# Fitting a minibinder to a UPAR/Ly6 domain-containing protein

How can one small protein cover both a greasy helix and a patch of strands and loops dotted with charges and backbone polar groups? The first calls for close nonpolar packing, while the second needs partners for any polar atoms it buries. This is the problem posed by our target, a UPAR/Ly6 domain-containing protein from Boreoeutheria. Nothing here has been made or assayed: structures and binding effects alike are computed.

Target sequence: MLRPPFHKLTSLLSLLDTLTCNRGVMLQMGRKLAQDPVEWTSSTNQMCDPEEVCQETLMLIDVGHRSLLMGSKGCSKAGAQNSQAVSLHSRPPGVLVASYVRVCSSDLCNNAGSSSVLLTSLPKPGGLQCPACVQFLGSCSQSSDLVTCPSGVTHCYDGNIAVNGGGLTATLSIQGCMAPASKYLLNHTQNVGIFSVRENFEDDNKEQTRVSPSGVARATYLLWVMGMGLFLALWNGGLYPVC

Starting binder: SKKLMLILFIIHIIAFFIFQYEEEKIEKEYERMPKSKLSERRYYAKLLENYEKQEIFVLIHMILMIIVYLASQ

Predicted structure:
């Protein structure tokens, strides 16, 4: 009992090699988060497991009139390579998906203070419109407001992105403008820093039951005519005859 | 009363034109969208929603005409 095992001494030496990293999750939805920086600071920290490094991942999704900003700071088992990158995952013009990822190997090095690295300029408006929506806790609806798309947009996008990692698990619902005739918003990206992402979208050739509006329009018009006929019958049929 | 029946008739006419205006707005929104099955699906859904509102309104309004007629007896 008084003899410390050699494995316990080895474990204590391993603790001397561990990093302390900032820790936090940020999720913010708002207007114009692609043009206005959002404060990104953490008040807590975390001692990492041996061989882990610090990471910070910030992902911006902007559909025009709404933006979603997702951030994670913490430990990562990613490789030993320090790195820092700002990446554009979507093809402009249209819905913007961009990220900032940093992996670093010193105490509290994951200390970016704001979203300023992801700021973009406003695009020039075009002539087409698409429904625009981004939802973290739900699905975009058929009643999504239209936005004026940037010049060069040729399609509207409607899809979902499953996000997992960094203390977040969610399925995002996204609608917006898309320039290339591509089905994929993220161009087959599977990882954005600490986030594992999977894109699902509704294919244009999916069969869906549709009621022809011409038949319903005709039936609706006949109902209006029947209402007119009812008035005339009640008026002329003896309720208050004109002498 | 004859005055109430005339008021209901005027409401019927005004409502018809309001719904026609709403239908025209839906068409103009679609004209500004890229043409695809997704945009066509939205367009048909909004048209059908508008027609459903019209049908409900007309049926309720016709019932009101009958009630006013019977109350005048």
């Amino acid at each position: 009992m008084l003899r410390p095992p050699f494995h316990k001494l080895t474990s204590l030496l391993s603790l001397l090699d561990t990093l302390t990293c900032n820790r936090g999750v940020m999720l913010q939805m708002g207007r114009k988060l692609a043009q206005d920086p959002v404060e990104w600071t953490s008040s807590t920290n975390q001692m990492c497991d041996p061989e882990e490094v610090c990471q910070e991942t910030l992902m911006l999704i902007d559909v025009g009139h709404r933006s979603l900003l997702m951030g994670s700071k913490g430990c990562s088992k990613a490789g030993a390579q320090n790195s820092q990158a700002v990446s554009l995952h979507s093809r402009p013009p249209g819905v913007l998906v961009a990220s900032y990822v940093r992996v670093c190997s010193s105490d509290l090095c994951n200390n970016a203070g704001s979203s300023s690295v992801l700021l973009t300029s406003l695009p020039k408006p075009g002539g087409l419109q698409c429904p625009a929506c981004v939802q973290f806790l739900g699905s975009c609806s058929q009643s999504s407001d239209l936005v004026t798309c940037p010049s060069g947009v040729t399609h509207c996008y409607d899809g979902n992105i499953a996000v997992n990692g960094g203390g977040l698990t969610a399925t995002l619902s996204i609608q917006g403008c898309m320039a290339p005739a591509s089905k994929y918003l993220l161009n087959h990206t599977q990882n954005v820093g600490i986030f594992s992402v999977r894109e699902n979208f509704e294919d244009d050739n999916k069969e869906q039951t549709r009621v022809s509006p011409s038949g319903v329009a005709r039936a609706t018009y006949l109902l209006w005519v029947m209402g007119m006929g009812l008035f005339l019958a009640l008026w002329n049929g003896g309720l208050y005859p004109v002498c | 009363s004859k005055k109430l029946m005339l008021i209901l008739f005027i409401i019927h006419i005004i409502a018809f034109f309001i719904f026609q205006y709403e239908e025209e707005k839906i068409e103009k929104e679609y004209e500004r969208m890229p043409k695809s099955k997704l945009s066509e699906r939205r367009y048909y859904a909004k048209l059908l929603e508008n027609y459903e509102k019209q049908e409900i309104f007309v049926l309720i309004h016709m019932i009101l005409m009958i009630i006013v007629y019977l109350a005048s007896q």

The binder has 73 residues, forming two helices joined by a loop, so every residue numbered above 73 belongs to the target. Each variant is built on the running best and compared with it.

## Phenylalanine 9 to tryptophan, arginine 32 to leucine, arginine 41 to tyrosine

Introduced together, these swaps are a large setback for predicted binding. Originally, Phe9 rests on target Met228 and Phe231, Arg32 meets Gln129, and Arg41 forms salt bridges with Asp158 and Glu202. Tyrosine cannot replace that charge, but the variant has no reliable placement, and no single swap can be blamed.

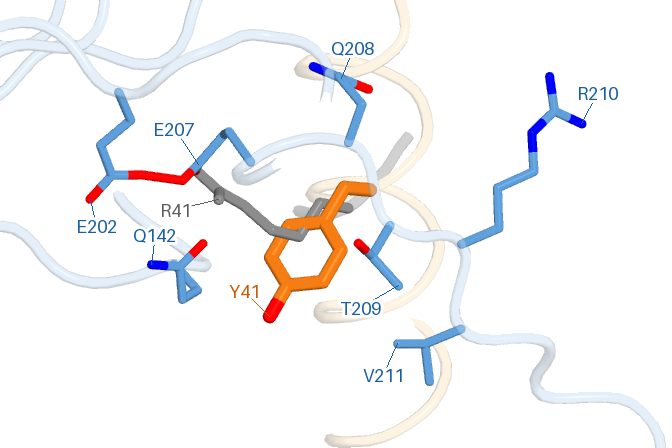
Arginine 41 to tyrosine near target Glu202 and Glu207, with the old side chain gray, the new one orange and target residues blue. In every panel, a dashed line is a polar contact in that particular model; a bond that most other predictions lack is treated as absent in the text.

## Alanine 45 to phenylalanine

This variant's predicted affinity increases. On the second helix, Ala45 only grazes target Gln142, whereas phenylalanine lies against both Gln142 and Ser143. The ring probably fills space that a methyl group cannot reach; even polar residues offer surface for packing. The swap is carried forward.

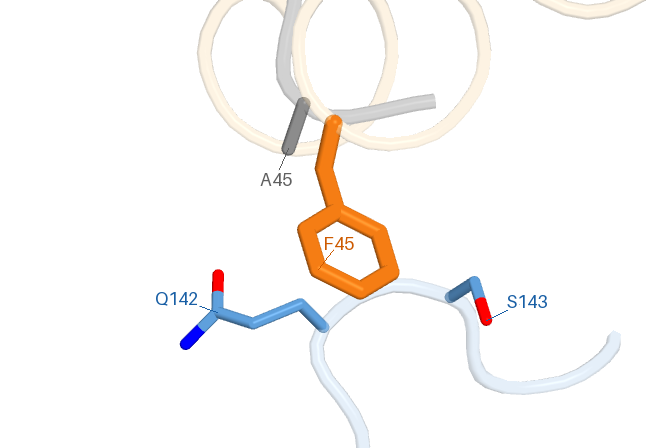
Alanine 45 to phenylalanine beside target Gln142 and Ser143.

## Lysine 35 to alanine, serine 36 to glutamate, phenylalanine 45 to alanine

Modelling these swaps gives severely impaired binding, with no dependable bound arrangement. Beforehand, Lys35 has no regular partner, Ser36 brushes target Asp204, and Phe45 covers Gln142 and Ser143. Removing the ring surrenders the previous gain, and glutamate near Asp204 might add repulsion.

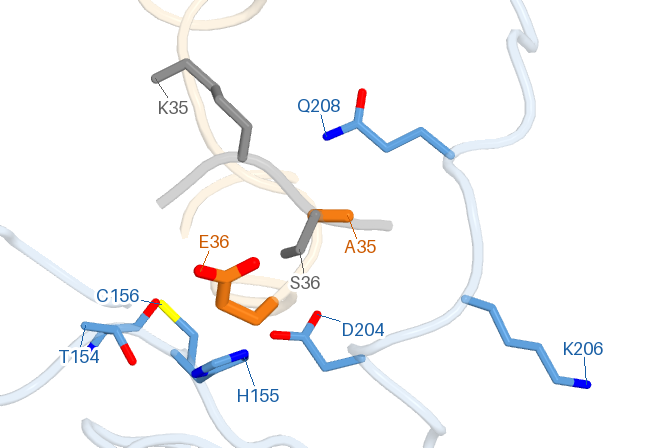
Serine 36 to glutamate and lysine 35 to alanine, overlaid on the earlier pose near target Cys156 and Asp204.

## Histidine 12 to tyrosine, proline 34 to alanine, leucine 48 to glutamate

Predicted target engagement improves relative to the running best. Tyr12 preserves histidine's hydrogen bond to the backbone of target Trp224. In the loop, Ala34 touches less than proline but forms a backbone hydrogen bond with target Gln129, plausibly because alanine has the amide hydrogen that proline lacks. Glu48 gives up leucine's contact with Val216, while binder Ser36 and Leu38 gain packing. The credit cannot be divided, and all three swaps are kept.

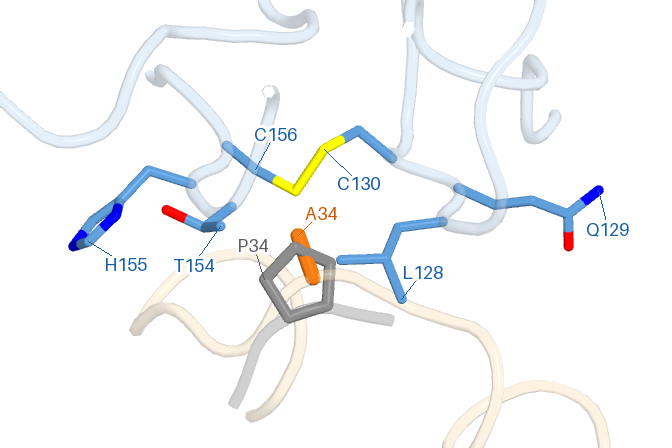
Proline 34 to alanine among target Leu128, Gln129 and His155.

## Valine 58 to arginine

With arginine in place, predicted binding falls sharply, and the binder cannot be placed with confidence. Val58, on the second helix, nestles against target Leu223 and Trp224. A long, charged side chain is probably too costly to bury there.

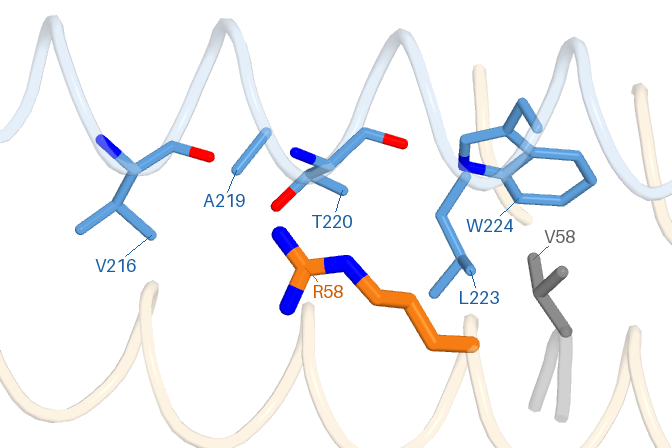
Valine 58 to arginine, overlaid on the earlier pose beside target Leu223 and Trp224.

## Tyrosine 44 to isoleucine

In this binder, the swap is a neutral change for predicted binding. Tyr44 leans on target Pro213, and isoleucine meets Val211 instead. One nonpolar contact seems to pay for the other, and tyrosine stays.

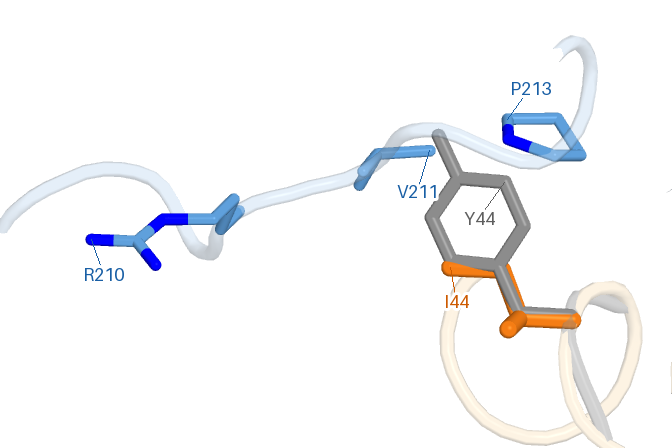
Tyrosine 44 to isoleucine near target Val211 and Pro213.

## Methionine 33 to valine

The valine variant's computed affinity is maintained. From the loop, Met33 reaches target Gln129, Pro131 and Leu146. The shorter valine loses only Pro131 among these, apparently at little cost. The running best is unchanged.

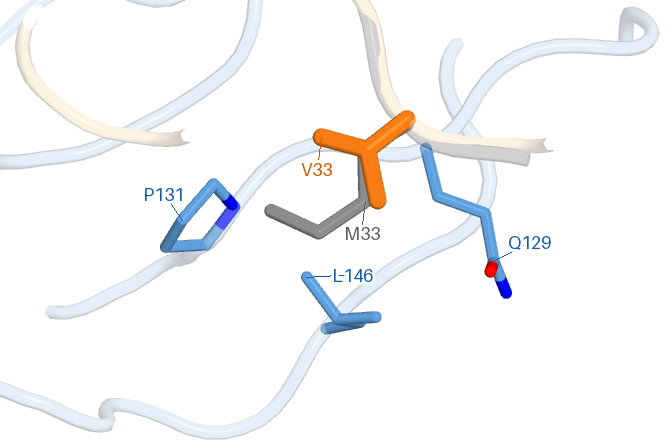
Methionine 33 to valine beside target Gln129, Pro131 and Leu146.

## Glutamate 55 to isoleucine

The prediction for this swap is improved binding. Glu55, on the second helix, hydrogen-bonds to target Thr220 and lies against Thr220 and Leu223. Isoleucine forfeits the bond but keeps both neighbors, probably avoiding the cost of stripping water from a charge. Farther away, binder Tyr44 gains Ser212, Phe45 reaches Arg210, and Glu48 forms a salt bridge with Arg210, all of which may contribute. Ile55 joins the running best.

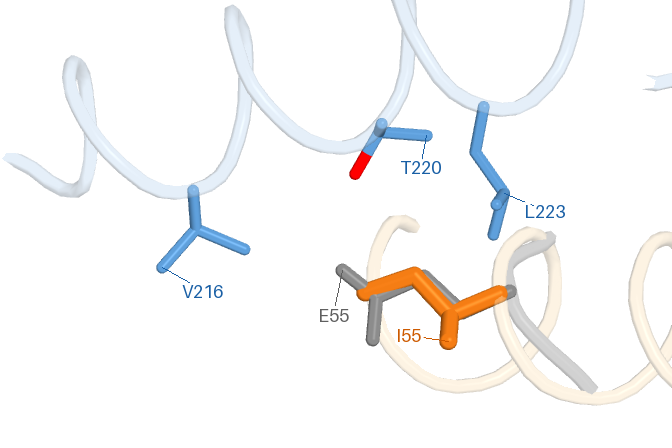
Glutamate 55 to isoleucine against target Thr220 and Leu223.

## Tyrosine 51 to tryptophan

Modelled engagement is reduced relative to the running best. Tyr51 spans target Pro213, Val216, Ala217 and Thr220, but tryptophan retains only Val216 and Ala217. Binder Tyr44 and Phe45 also lose contacts, suggesting that the bulkier ring fits poorly and shifts the helix.

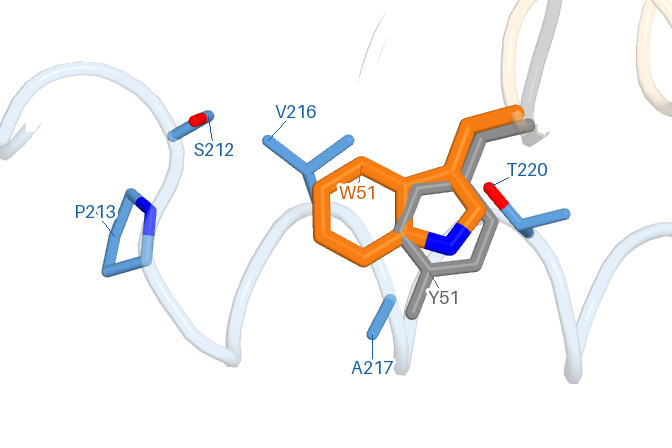
Tyrosine 51 to tryptophan among target Pro213, Val216, Ala217 and Thr220.

## Glutamate 29 to alanine, serine 36 to aspartate, isoleucine 66 to methionine

With these swaps in place, expected binding drops steeply. Ala29 largely loses glutamate's hold on target Leu146, and binder Ala34 and Phe45 shed contacts. Yet Asp36 adds a hydrogen bond to the backbone of Cys156, and Met66 reaches Leu234 as well as Leu230. These mixed changes do not explain so large a drop.

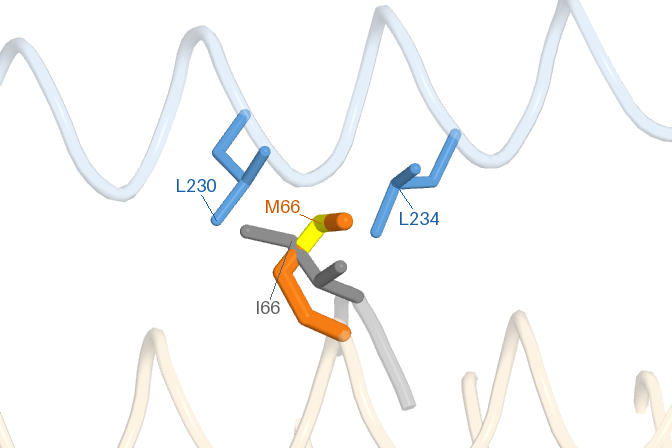
Isoleucine 66 to methionine beside target Leu230 and Leu234.

## Lysine 35 to threonine

Introduced into the loop, threonine is neutral for predicted binding. Lysine merely skims target Thr154 and His155, and threonine is similarly loose against these and Cys156. Neither seems to contribute much, and lysine remains.

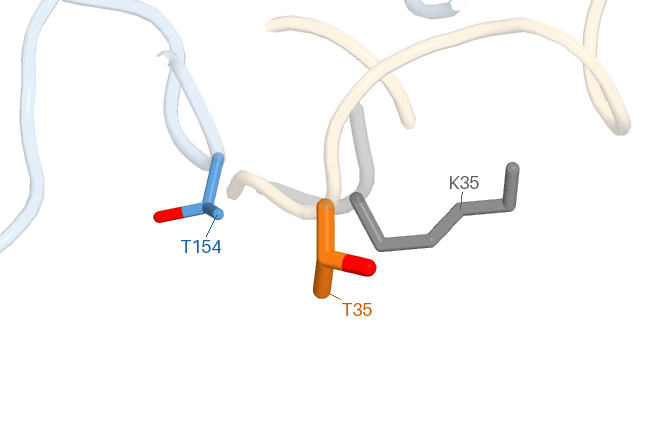
Lysine 35 to threonine near target Thr154.

## Alanine 34 to aspartate, phenylalanine 45 to tyrosine, isoleucine 55 to leucine

This variant's predicted affinity decreases greatly. Asp34 bonds to the backbone of target Cys156 but abandons Leu128, His155 and the backbone bond with Gln129. Tyr45 loses Arg210, and Leu55 loses Thr220. Any of these losses could matter, and the new hydrogen bond evidently does not offset them.

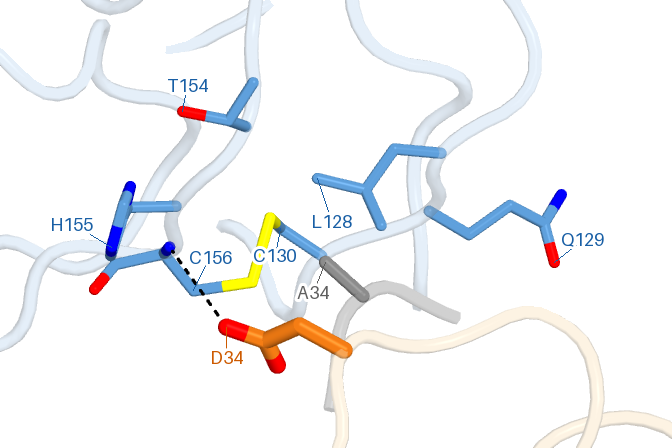
Alanine 34 to aspartate near target Leu128, Gln129 and Cys156.

## Tyrosine 51 to valine

Modelling valine here gives heavily impaired binding. Of tyrosine's target partners, only Val216 remains, and binder Tyr44, Phe45 and Glu48 all let go of Arg210. Since both a larger and a smaller side chain fare worse, this position appears to depend on shape more than on greasiness.

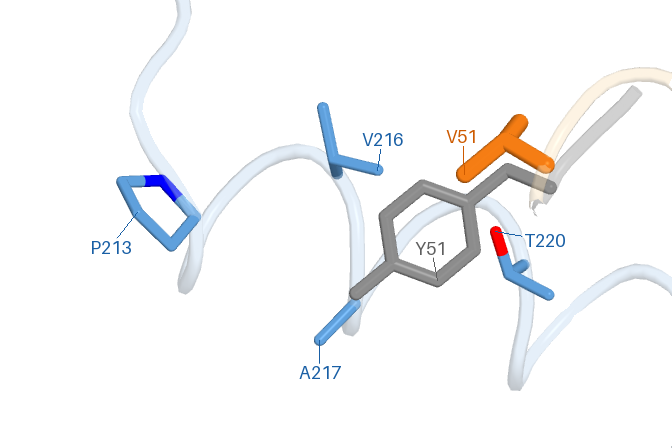
Tyrosine 51 to valine among target Pro213, Val216, Ala217 and Thr220.

## Leucine 59 to lysine

Computed engagement is comparable to the running best, so the swap is not kept. Leu59 hardly reaches target Leu223, while lysine settles against it. Unlike neighboring position 58, this spot probably lies at the rim, where a charged tip can stay in water.

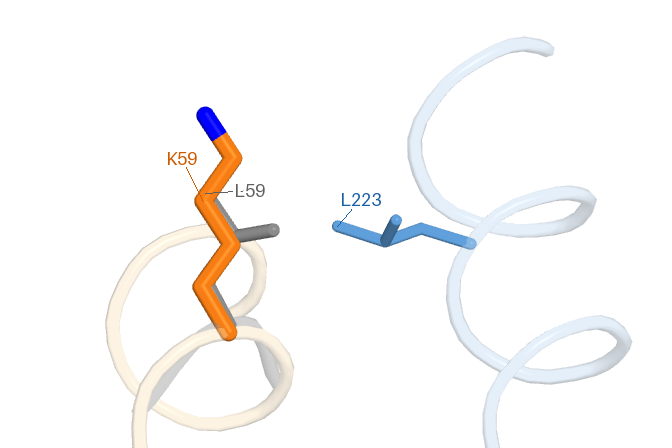
Leucine 59 to lysine beside target Leu223.

## Leucine 38 to histidine

With histidine in place, predicted binding falls. Leu38, near the start of the second helix, tucks among target Pro131, Cys156, Asp158 and Gln175. Histidine keeps only Asp158, so its flat, polar ring seems a poorer filler than branched leucine.

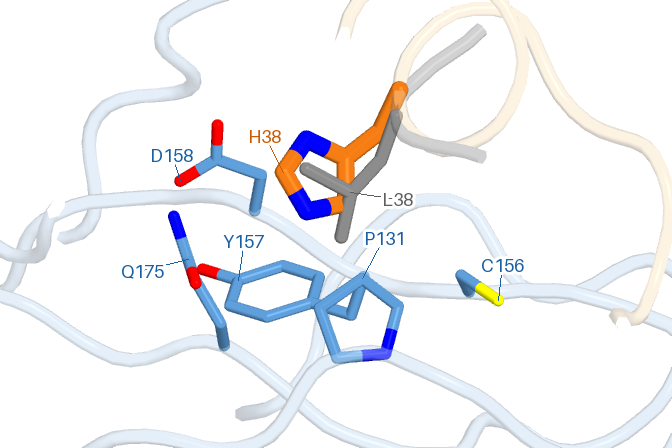
Leucine 38 to histidine among target Pro131, Cys156, Asp158 and Gln175.

## Phenylalanine 19 to tyrosine, serine 36 to glycine, phenylalanine 45 to leucine

Together, these swaps are a setback for modelled binding. Tyr19 still meets target Trp224, but Gly36 loses Cys156, and Leu45 holds Gln142 without Ser143 or Arg210. Thinner packing is a likely cause, though the effects cannot be separated.

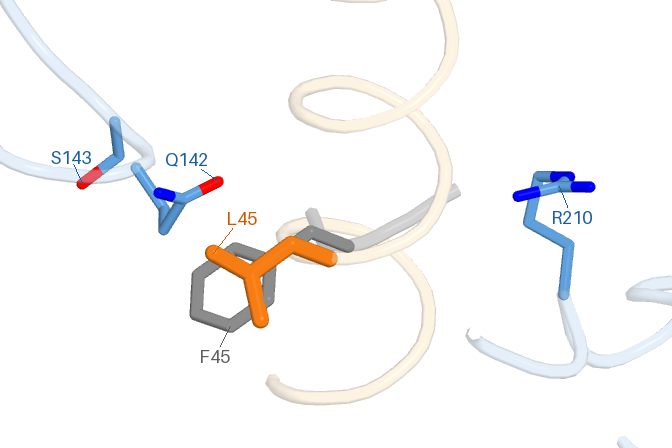
Phenylalanine 45 to leucine near target Gln142, Ser143 and Arg210.

## Lysine 2 to isoleucine, tyrosine 44 to leucine, isoleucine 55 to leucine

This variant's expected affinity decreases sharply. Ile2 keeps target Trp235 and adds Leu239. However, Tyr44 by now lies along Arg210 through Pro213, a stretch that leucine scarcely reaches. Leu55 again misses Thr220, and the binder's Glu48 salt bridge disappears. Losses along the second helix plausibly outweigh the gain on the first.

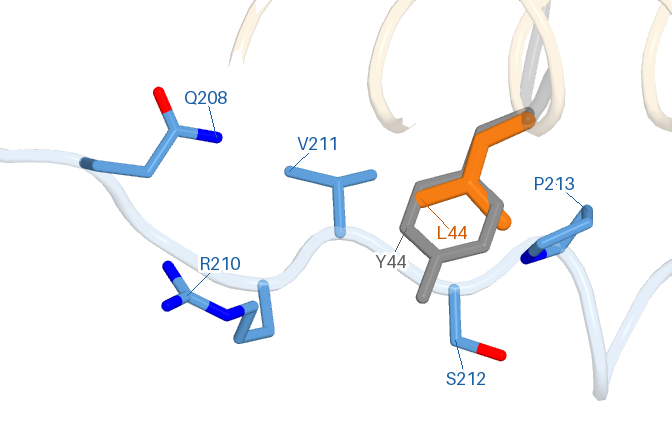
Tyrosine 44 to leucine along target Arg210, Val211, Ser212 and Pro213.

## Phenylalanine 19 to glycine

The prediction for glycine is essentially unaltered binding. The first helix loses Phe19's contact with target Trp224, while binder Gln54 regains packing there. Other residues surrounding that tryptophan may make this ring dispensable. The swap is not adopted.

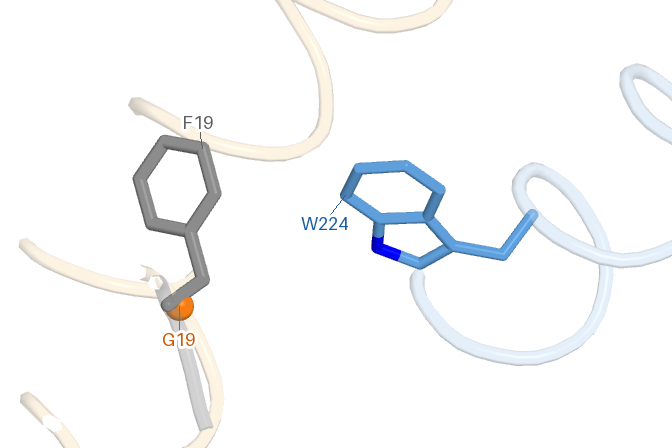
Phenylalanine 19 to glycine beside target Trp224.

## The resulting design

The best design overall carries histidine 12 to tyrosine, proline 34 to alanine, alanine 45 to phenylalanine, leucine 48 to glutamate and glutamate 55 to isoleucine. Its predicted binding is far better than the starting binder's, and its interface is modelled with confidence.

Final sequence: SKKLMLILFIIYIIAFFIFQYEEEKIEKEYERMAKSKLSERRYYFKLEENYEKQIIFVLIHMILMIIVYLASQ

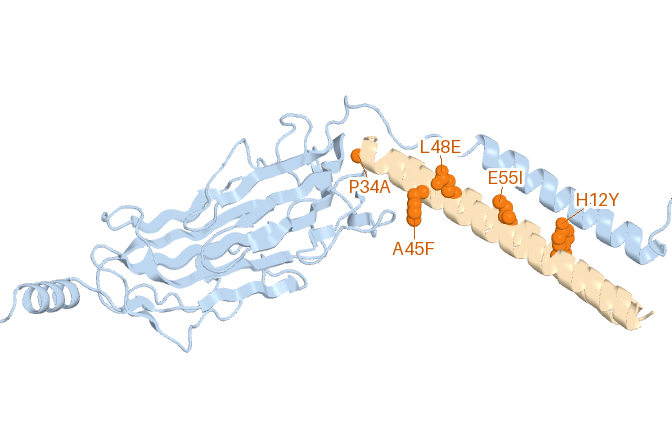
The final complex, with the target pale blue, the binder pale orange and side chains that differ from the start as orange spheres.

## What this target wants

Along the target helix, the predictions favor closely fitted, uncharged side chains: tyrosine at binder position 51, isoleucine at 55 and valine at 58. Binder Tyr12 bonds to this helix's backbone, while Met5, Phe9, Phe16, Met62 and Met65 extend the nonpolar cover, though none is varied alone.

Against the strands and loops, they favor leucine at 38 and phenylalanine at 45. The best model also pairs binder Ala34 with the backbone of target Gln129, Arg41 with Asp158, and Glu48 with Arg210, and lays Tyr44 along the adjoining loop. The separate worth of these contacts is uncertain.

The predictions argue against arginine at 58, histidine at 38, and either enlarging or shrinking Tyr51. Caution is reasonable with acidic residues at 34 or 36 and leucine at 55, although these appear only in combined swaps. Positions 19, 33, 35 and 59 each tolerate a substitution and seem to offer the most freedom.